Biochemist: The target is a shikimate dehydrogenase substrate binding N-terminal domain-containing protein from candidate phyla bacteria.

Target sequence: MTRSRSNPDKLLFGILGSVPEASDVLASWNAYFRTHSIDASIDRYPCTEATIPERLSEMFHFDRRGYIVGLPLQKAIIRYLDRLDSSATEEGSVDTVLNDHGCLLGYFCNAHAAARRRIWLNAD

Starting minibinder: SELERLIREGKISYHEFYIENNVIAKEEIEKNGLSYEDLKEFKEKFHKLIEEVAGPGFPFVPVSKETLLEIYERFKELLKKFIEEKLQ

Modelled complex:
């Protein structure tokens, strides 16, 4: 990277577009990070179908680990992903993205936080 | 190519350019029977290539058409050589 971050080990997550009760989702994740001493944060990122490429390019530039994908974007994002988990292929939809060292993997977690913790953090 | 035309015409953003190259790489690597781990390795090399060509100030300065064309030419060379080496 040509620019250093203030803390390169900090895990960065985002919500793309609109999700139900986004403020509560953010608060719950950020509380989970604090409670478990995980140096991470999650924020909202505005996104439409036309700006999906920009949000995904930002994953590489800012080294974002994962995204929650808002319902209107969950099908449109699929063409840009490198691999889909069976959950996503079976549903035909992606609500969760993992950045695996520059490769983007799609999952369908059905909004379950436990599934996302497993995917993003290797936690139960 | 279509991507080269869009660059020359100024009709593609850096972000669209970057993502379309990733789609090309995924498709070519899959077409040649290479693995997901090979794709990860290629993407790491492509990321370094972009940092080398874009130079200091990236991503805070506009990326010129000339820079995008250079990245694209080197991307094509990198992908071709990467696949050839893996198939040996």
């Amino acid at each position: 990277m040509t620019r250093s971050r203030s803390n390169p080990d900090k895990l960065l997550f985002g919500i793309l577009g609109s999700v139900p009760e986004a403020s509560d989702v953010l608060a719950s994740w950020n509380a989970y990070f604090r409670t478990h001493s995980i140096d991470a944060s999650i924020d909202r990122y505005p996104c439409t179908e036309a700006t999906i490429p920009e949000r995904l390019s930002e994953m590489f530039h800012f080294d974002r680990r994962g995204y929650i994908v808002g319902l209107p974007l969950q099908k449109a994002i699929i063409r840009y992903l490198d691999r889909l988990d069976s959950s996503a292929t079976e549903e035909g939809s992606v609500d969760t993205v993992l950045n695996d060292h520059g490769c983007l993997l799609g999952y369908f977690c059905n909004a379950h936080a436990a599934a996302r913790r497993r995917i993003w953090l290797n936690a139960d | 190519s279509e991507l080269e035309r869009l660059i020359r015409e100024g009709k593609i953003s850096y972000h669209e350019f970057y993502i379309e190259n990733n789609v090309i790489a995924k498709e070519e690597i899959e077409k040649n029977g290479l693995s997901y781990e090979d794709l990860k390795e290629f993407k790491e090399k492509f990321h370094k290539l972009i940092e080398e060509v874009a130079g200091p100030g990236f991503p805070f300065v506009p990326v010129s058409k000339e820079t995008l064309l250079e990245i694209y030419e080197r991307f094509k060379e990198l992908l071709k050589k990467f696949i050839e080496e893996k198939l040996q």

Structural biologist: Nothing here is measured in a lab; the structures and the effect of every substitution are computed predictions.

Biochemist: What does Y36K+H47Y do in the binder's third helix?

Structural biologist: Predicted affinity decreases. Binder Tyr36 lies against target Arg83, Cys103 and Leu105 and hydrogen-bonds to Asp100. Lysine keeps only Arg83, bringing two positive charges together. Binder Tyr47 also loses the histidine's contact with target Phe60, so either substitution could be responsible.

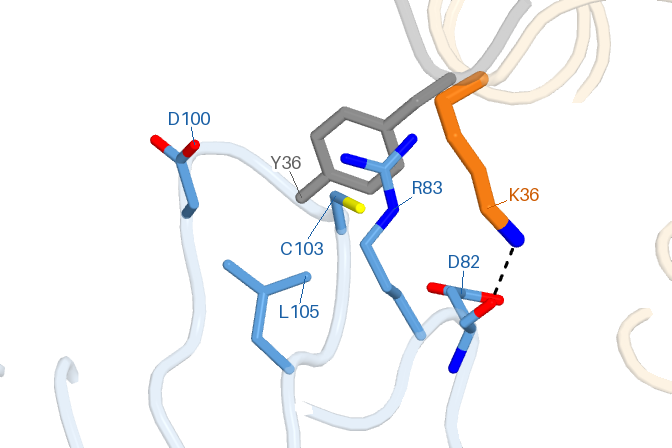
Y36K near target Arg83, Asp100, Cys103 and Leu105, with the old side chain gray, the new one orange and target residues blue. Each close-up shows one of several predicted models, with close polar atoms joined by dashes; the description keeps to bonds found in a majority of the models.

Biochemist: And K40W, in the same helix?

Structural biologist: The modelled interface deteriorates. Binder Lys40 forms a salt bridge with target Asp100. Tryptophan rests against target His101 and Cys103, but that apparently cannot replace the charge pair.

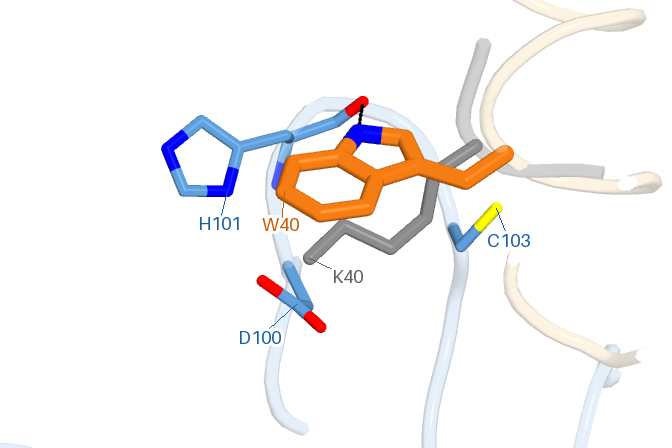
K40W with target Asp100, His101 and Cys103.

Biochemist: What about K26W, in the second helix?

Structural biologist: It is computed to be strongly unfavorable. Binder Lys26 hydrogen-bonds to the target backbone at Arg79 and Leu81 and touches Asp82. The tryptophan variant yields no reliable binding arrangement, so I can only infer that the slender, charged donor matters.

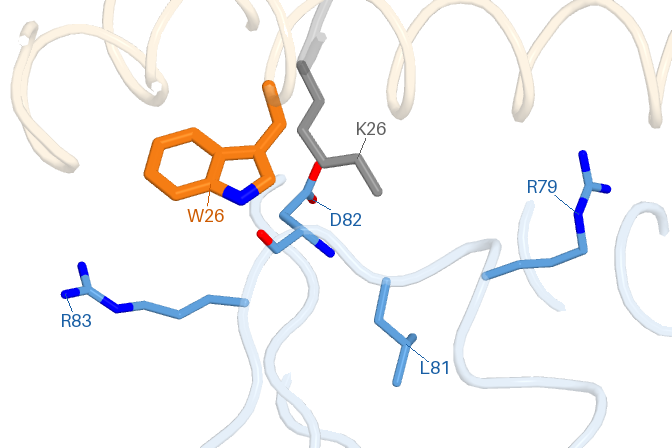
K26W with target Arg79, Leu81, Asp82 and Arg83.

Biochemist: How does E16M+F58H fare?

Structural biologist: Predicted affinity increases, making this the baseline. In the binder's second helix, Glu16 only grazes target Pro53, whereas methionine packs against it, a plausible match for that nonpolar ring. In the binder's loop, His58 gives up phenylalanine's packing on target His61 and just brushes Thr2. Neither substitution can be credited alone.

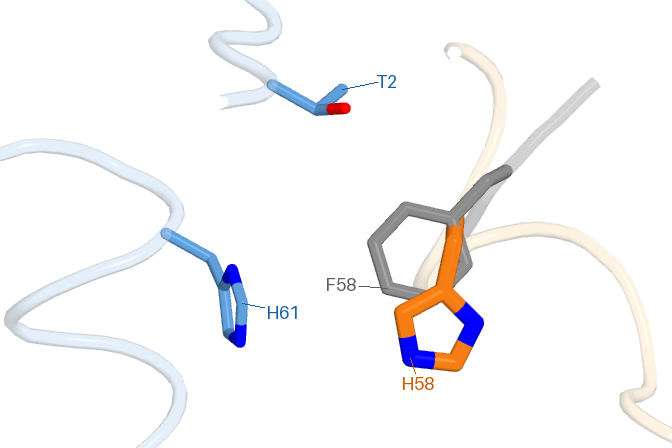
F58H with target Thr2 and His61.

Biochemist: What happens with Y36W?

Structural biologist: The modelled interface deteriorates. Tryptophan keeps the tyrosine's partners, including the hydrogen bond to target Asp100, and adds Asp82. However, binder Lys26 loses its bond to the target's Leu81 backbone, so the larger ring may disturb its surroundings.

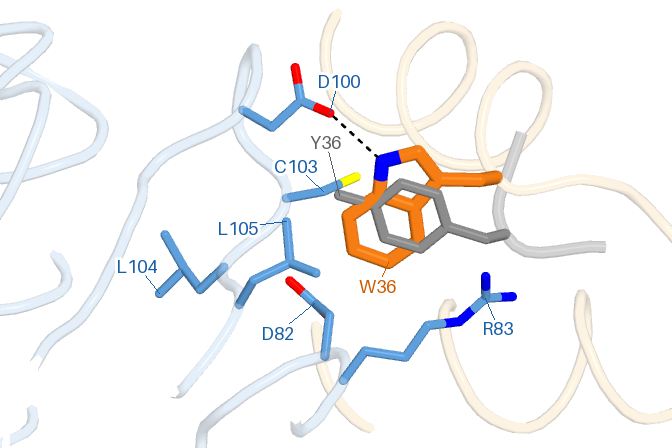
Y36W with target Asp82, Arg83, Asp100, Cys103 and Leu105.

Biochemist: And I19F, in the second helix?

Structural biologist: The modelled interface improves, and this becomes the baseline. Binder Ile19 sits among target Pro53, Leu56, Ser57 and Tyr80. Phenylalanine trades Ser57 for Leu104, probably filling this largely hydrophobic pocket better. Binder Met16 now also reaches target Tyr80, and binder Asn22 hydrogen-bonds to target Asp82, although binder Tyr14 lets go of target His61.

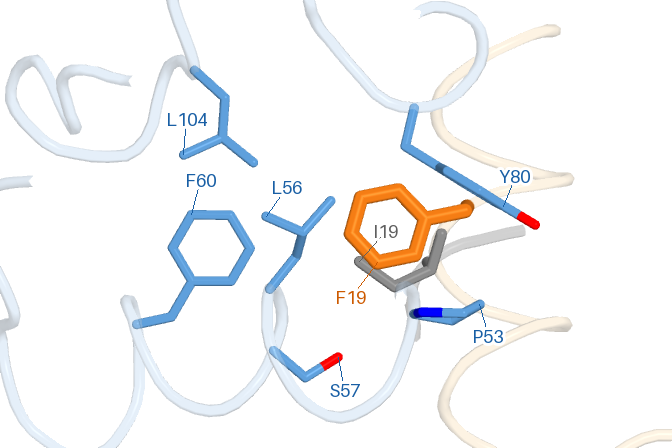
I19F with target Pro53, Leu56, Ser57, Tyr80 and Leu104.

Biochemist: What comes of H15T+H58T?

Structural biologist: Predicted affinity decreases sharply. In the baseline, binder His15 in the second helix hydrogen-bonds to target Ser57, and binder His58 now bonds to target His61. Thr15 still touches target Pro53 and Glu54, but both bonds disappear, perhaps because threonine is too short.

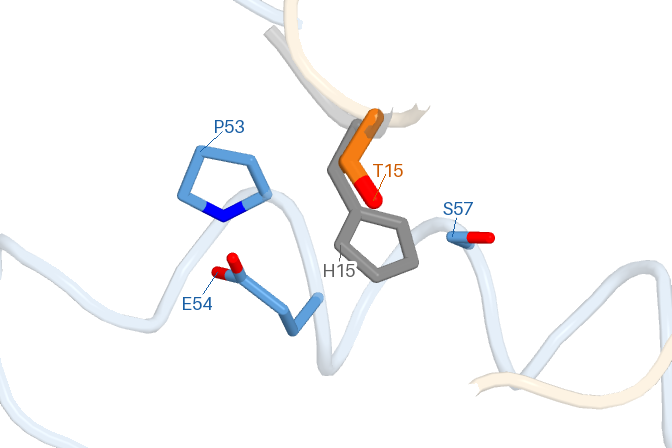
H15T with target Pro53, Glu54 and Ser57.

Biochemist: How about F19W+L39M?

Structural biologist: The pair is computed to be unfavorable. Binder Trp19 keeps the pocket contacts, adds target Phe60, and hydrogen-bonds to Ser57 and the Pro53 backbone. In the third helix, binder Met39 loses leucine's packing on target Cys103 and scarcely reaches Asp82, while binder Lys40 packs less against target Asp100. Those losses may outweigh the additions.

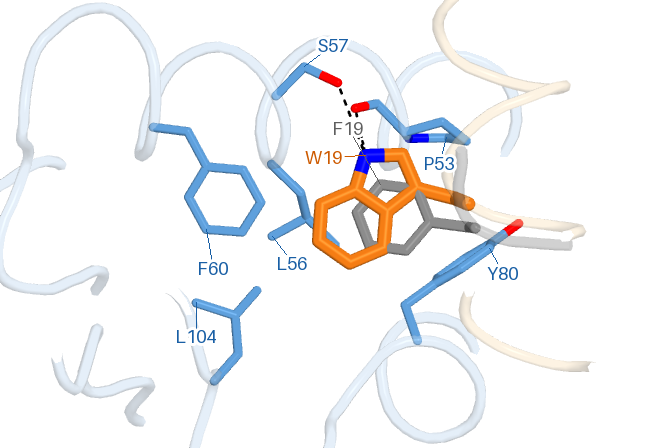
F19W with target Pro53, Leu56, Ser57, Phe60, Tyr80 and Leu104.

Biochemist: What does Y18R+K26R do in the second helix?

Structural biologist: Predicted affinity decreases. Binder Arg18 touches target Phe60, as the tyrosine does. Binder Arg26 gains a salt bridge with target Asp82 but loses the backbone bond to Leu81, and binder Phe19 parts from target Pro53 and Leu56. The new charge pair seems insufficient compensation.

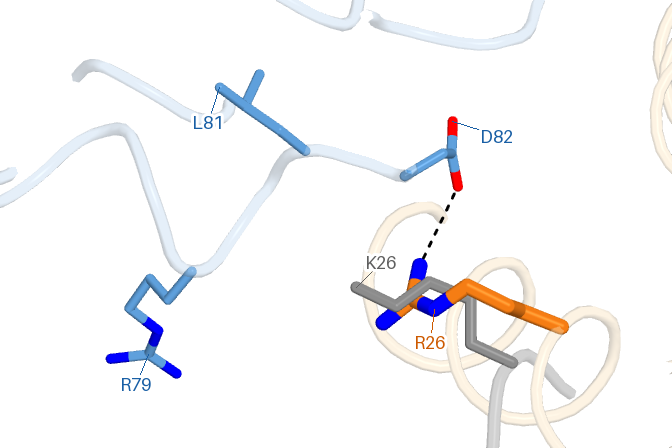
K26R with target Arg79, Leu81 and Asp82.

Biochemist: And H15D+V23Q, along that same helix?

Structural biologist: This variant is computed to be favorable and becomes the baseline. Binder Asp15 preserves the hydrogen bond to target Ser57 and the packing on Pro53 and Glu54, despite sharing Glu54's negative charge. Binder Gln23 just brushes target Arg79, where valine has no stable contact. These contacts don't explain the gain.

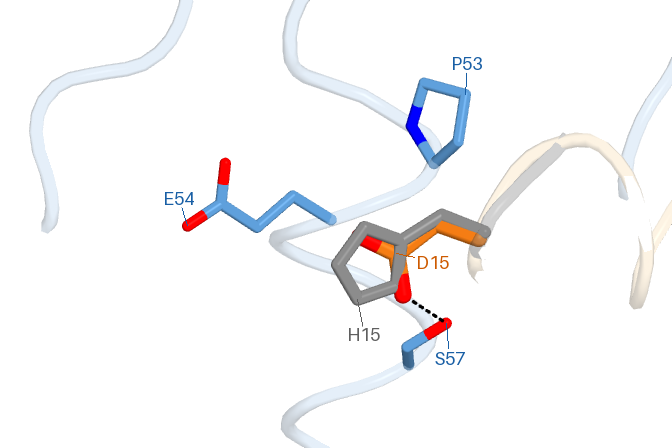
H15D with target Pro53, Glu54 and Ser57.

Biochemist: What is the effect of Y36I+P59I?

Structural biologist: The modelled interface deteriorates. Binder Ile36 keeps target Arg83 and Cys103 but loses Leu105 and, lacking a hydroxyl, the bond to Asp100. In the loop, binder Ile59 touches target His61 just as proline does, so position 36 is the likelier cause.

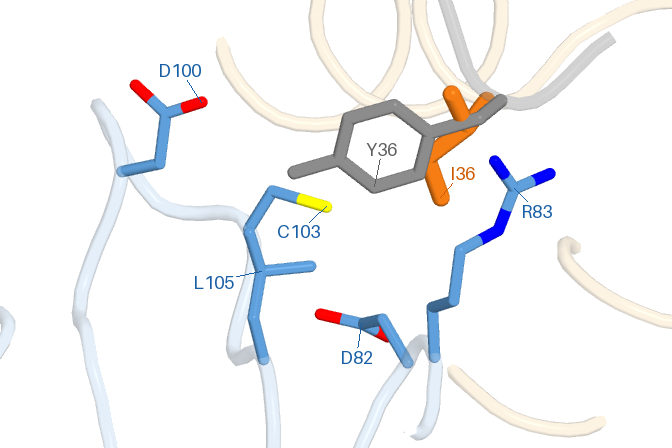
Y36I with target Arg83, Asp100, Cys103 and Leu105.

Biochemist: What about K43L+V61Y?

Structural biologist: There is a large decrease in predicted affinity. Binder Lys43, in the third helix, forms a salt bridge with target Asp82 and hydrogen-bonds to the Gly102 backbone. Leucine can do neither and retains only target Cys103. Binder loop position 61 has no lasting contact either way, which points toward the missing amine.

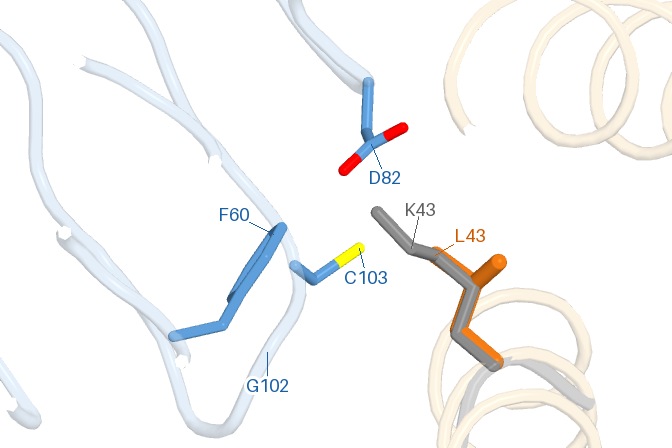
K43L with target Asp82, Gly102 and Cys103.

Biochemist: How does D15L+M16W turn out?

Structural biologist: It is computed to be highly unfavorable. Binder Leu15 still touches target Pro53 and Glu54 but cannot hydrogen-bond to Ser57. Binder Trp16 loses methionine's hold on target Pro53 and Tyr80, perhaps through its bulk, and binder Phe19 no longer reaches target Leu104.

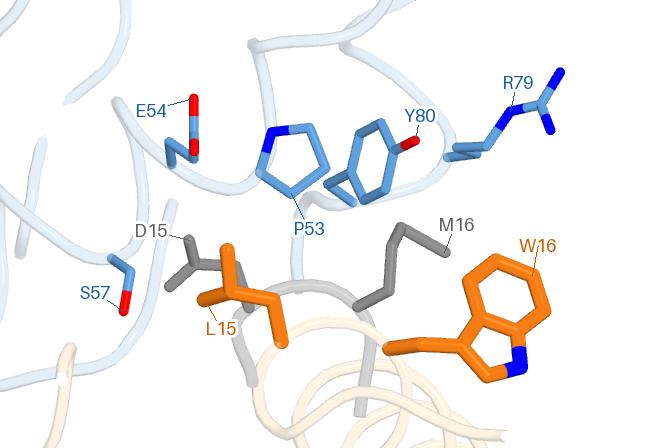
D15L+M16W with target Pro53, Glu54, Ser57 and Tyr80.

Biochemist: And F19Y+E20D?

Structural biologist: The modelled interface deteriorates badly. Binder Tyr19 stays in the pocket and adds hydrogen bonds to the target backbone at Leu56 and Ser57, while neighboring Asp20 loses glutamate's faint contact with target Arg79. Binder Asn22 and Lys26 lose their bonds to target Asp82 and Leu81, respectively, though Lys26 finds the Asp82 backbone. Accommodating the hydroxyl may strain the fit.

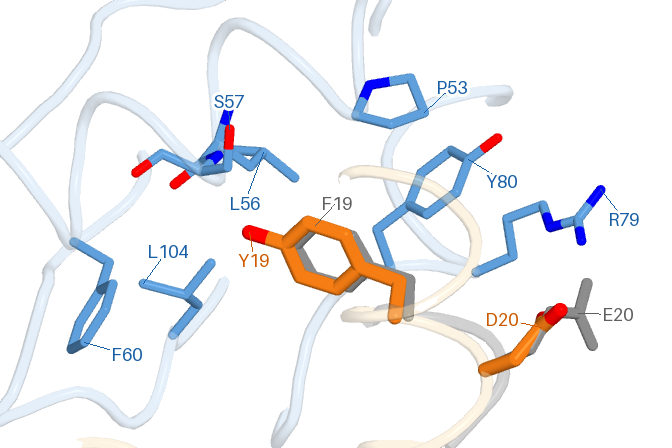
F19Y+E20D with target Pro53, Leu56, Ser57, Arg79, Tyr80 and Leu104.

Biochemist: What does K40F do?

Structural biologist: Predicted affinity decreases steeply. Phenylalanine keeps target His101 and Cys103 but abandons Asp100, and binder Tyr36 loses its hydrogen bond to that aspartate too. As with tryptophan, the lost salt bridge is a likely cause.

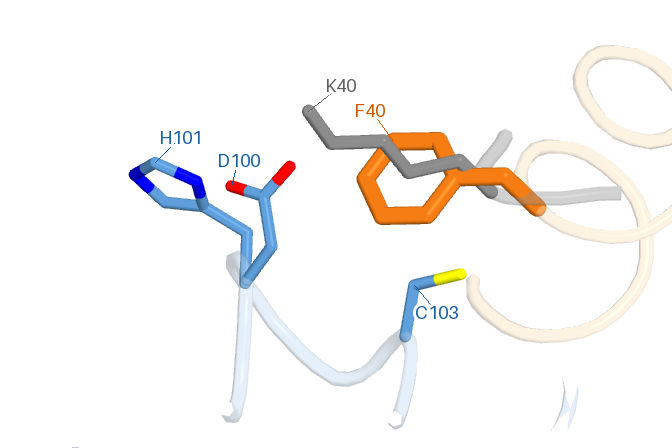
K40F with target Asp100, His101 and Cys103.

Biochemist: How about H47S+P59L?

Structural biologist: The pair is computed to be very unfavorable, and the binder shifts on the target. Binder His47 packs against target Phe60 and Gly102, whereas the small serine touches Met1. Binder position 59 moves from target His61 to Arg3, and binder Asp15 leaves target Pro53 and Glu54 for His61. The lost ring packing or a more flexible loop could underlie the shift.

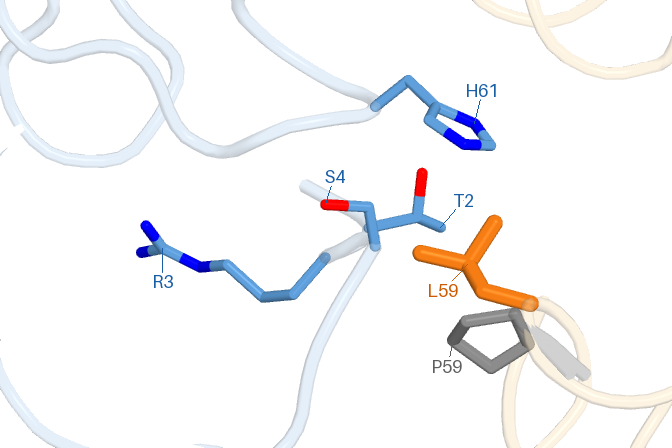
P59L with target Arg3 and His61, the old binder overlaid on the new pose.

Biochemist: What happens with E20K+K43R?

Structural biologist: The modelled interface deteriorates greatly. Binder Arg43 keeps the salt bridge to target Asp82 and the bond to Gly102, while binder Lys20 loses the faint contact with target Arg79, possibly through repulsion. The binder shifts here too, with its Asp15 moving to target His61. The local contacts don't explain so large an effect.

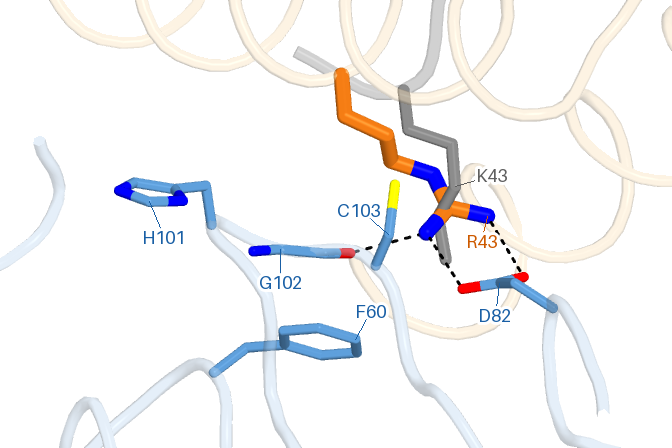
K43R with target Asp82, Gly102 and Cys103.

Biochemist: And F19Y by itself?

Structural biologist: Predicted affinity decreases greatly. Here the tyrosine retains only target Tyr80, losing Pro53, Leu56 and Leu104. Its contacts differ from those seen alongside E20D, but both variants suggest that this pocket accommodates the hydroxyl poorly.

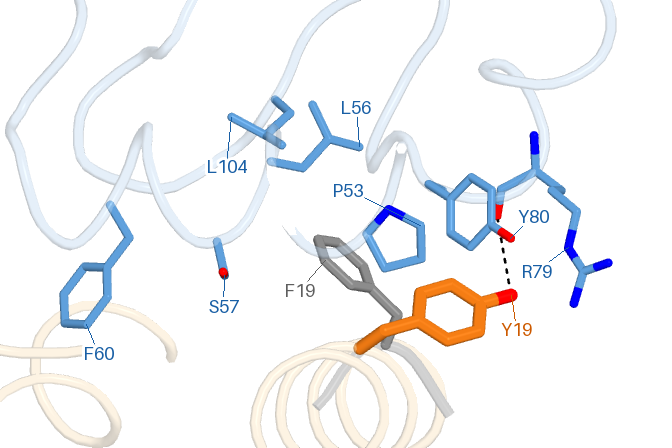
F19Y with target Pro53, Leu56, Tyr80 and Leu104.

Biochemist: What about M16R+K40Y?

Structural biologist: This variant is computed to be strongly unfavorable. Binder Arg16 keeps target Pro53 and replaces packing on Tyr80 with a hydrogen bond. Binder Tyr40 touches target Asp100, His101 and Cys103 and bonds to His101, but the salt bridge is gone. That fits the other aromatics at position 40, though Arg16 may contribute.

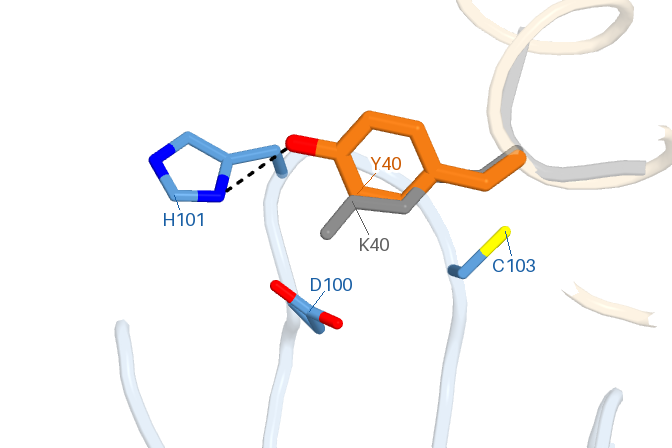
K40Y with target Asp100, His101 and Cys103.

Biochemist: Which design comes out best overall?

Structural biologist: The one carrying H15D+E16M+I19F+V23Q+F58H. Its modelled interface is confidently placed and much improved over the start.

Its sequence is: SELERLIREGKISYDMFYFENNQIAKEEIEKNGLSYEDLKEFKEKFHKLIEEVAGPGHPFVPVSKETLLEIYERFKELLKKFIEEKLQ

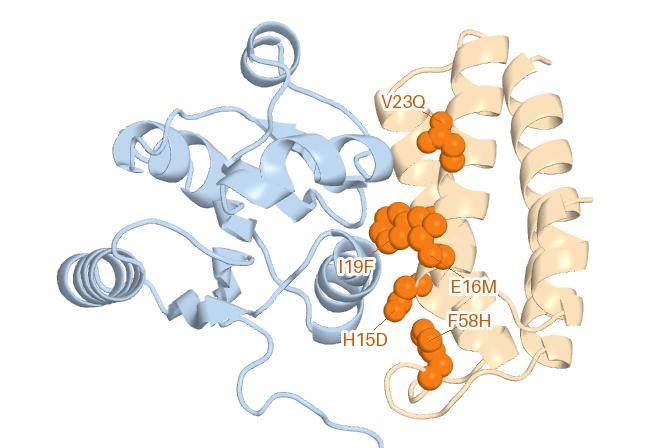
The final complex, with the target pale blue, the binder pale orange and side chains that differ from the start as orange spheres.

Biochemist: So what does this target want from a binder?

Structural biologist: In the binder's second helix, the predictions favor phenylalanine at 19, in the target pocket of Pro53, Leu56, Tyr80 and Leu104. Paired substitutions also suggest methionine at 16 against target Pro53 and Tyr80, and a side chain at 15 that can hydrogen-bond to target Ser57.

At the target's loops and strands, they favor binder lysines: Lys26 for the Leu81 backbone, Lys40 for Asp100 and, less certainly, Lys43 for Asp82 and Gly102. Binder Tyr36 suits the target surface of Arg83, Cys103 and Leu105 while bonding to Asp100. Binder His47, His58 and Pro59 appear worth keeping near target Phe60 and His61, though none is varied alone.

The predictions argue against aromatics at binder positions 26 and 40, tyrosine at 19 and tryptophan at 36. Extra contacts at one position offer no assurance of higher predicted affinity when established ones nearby are lost.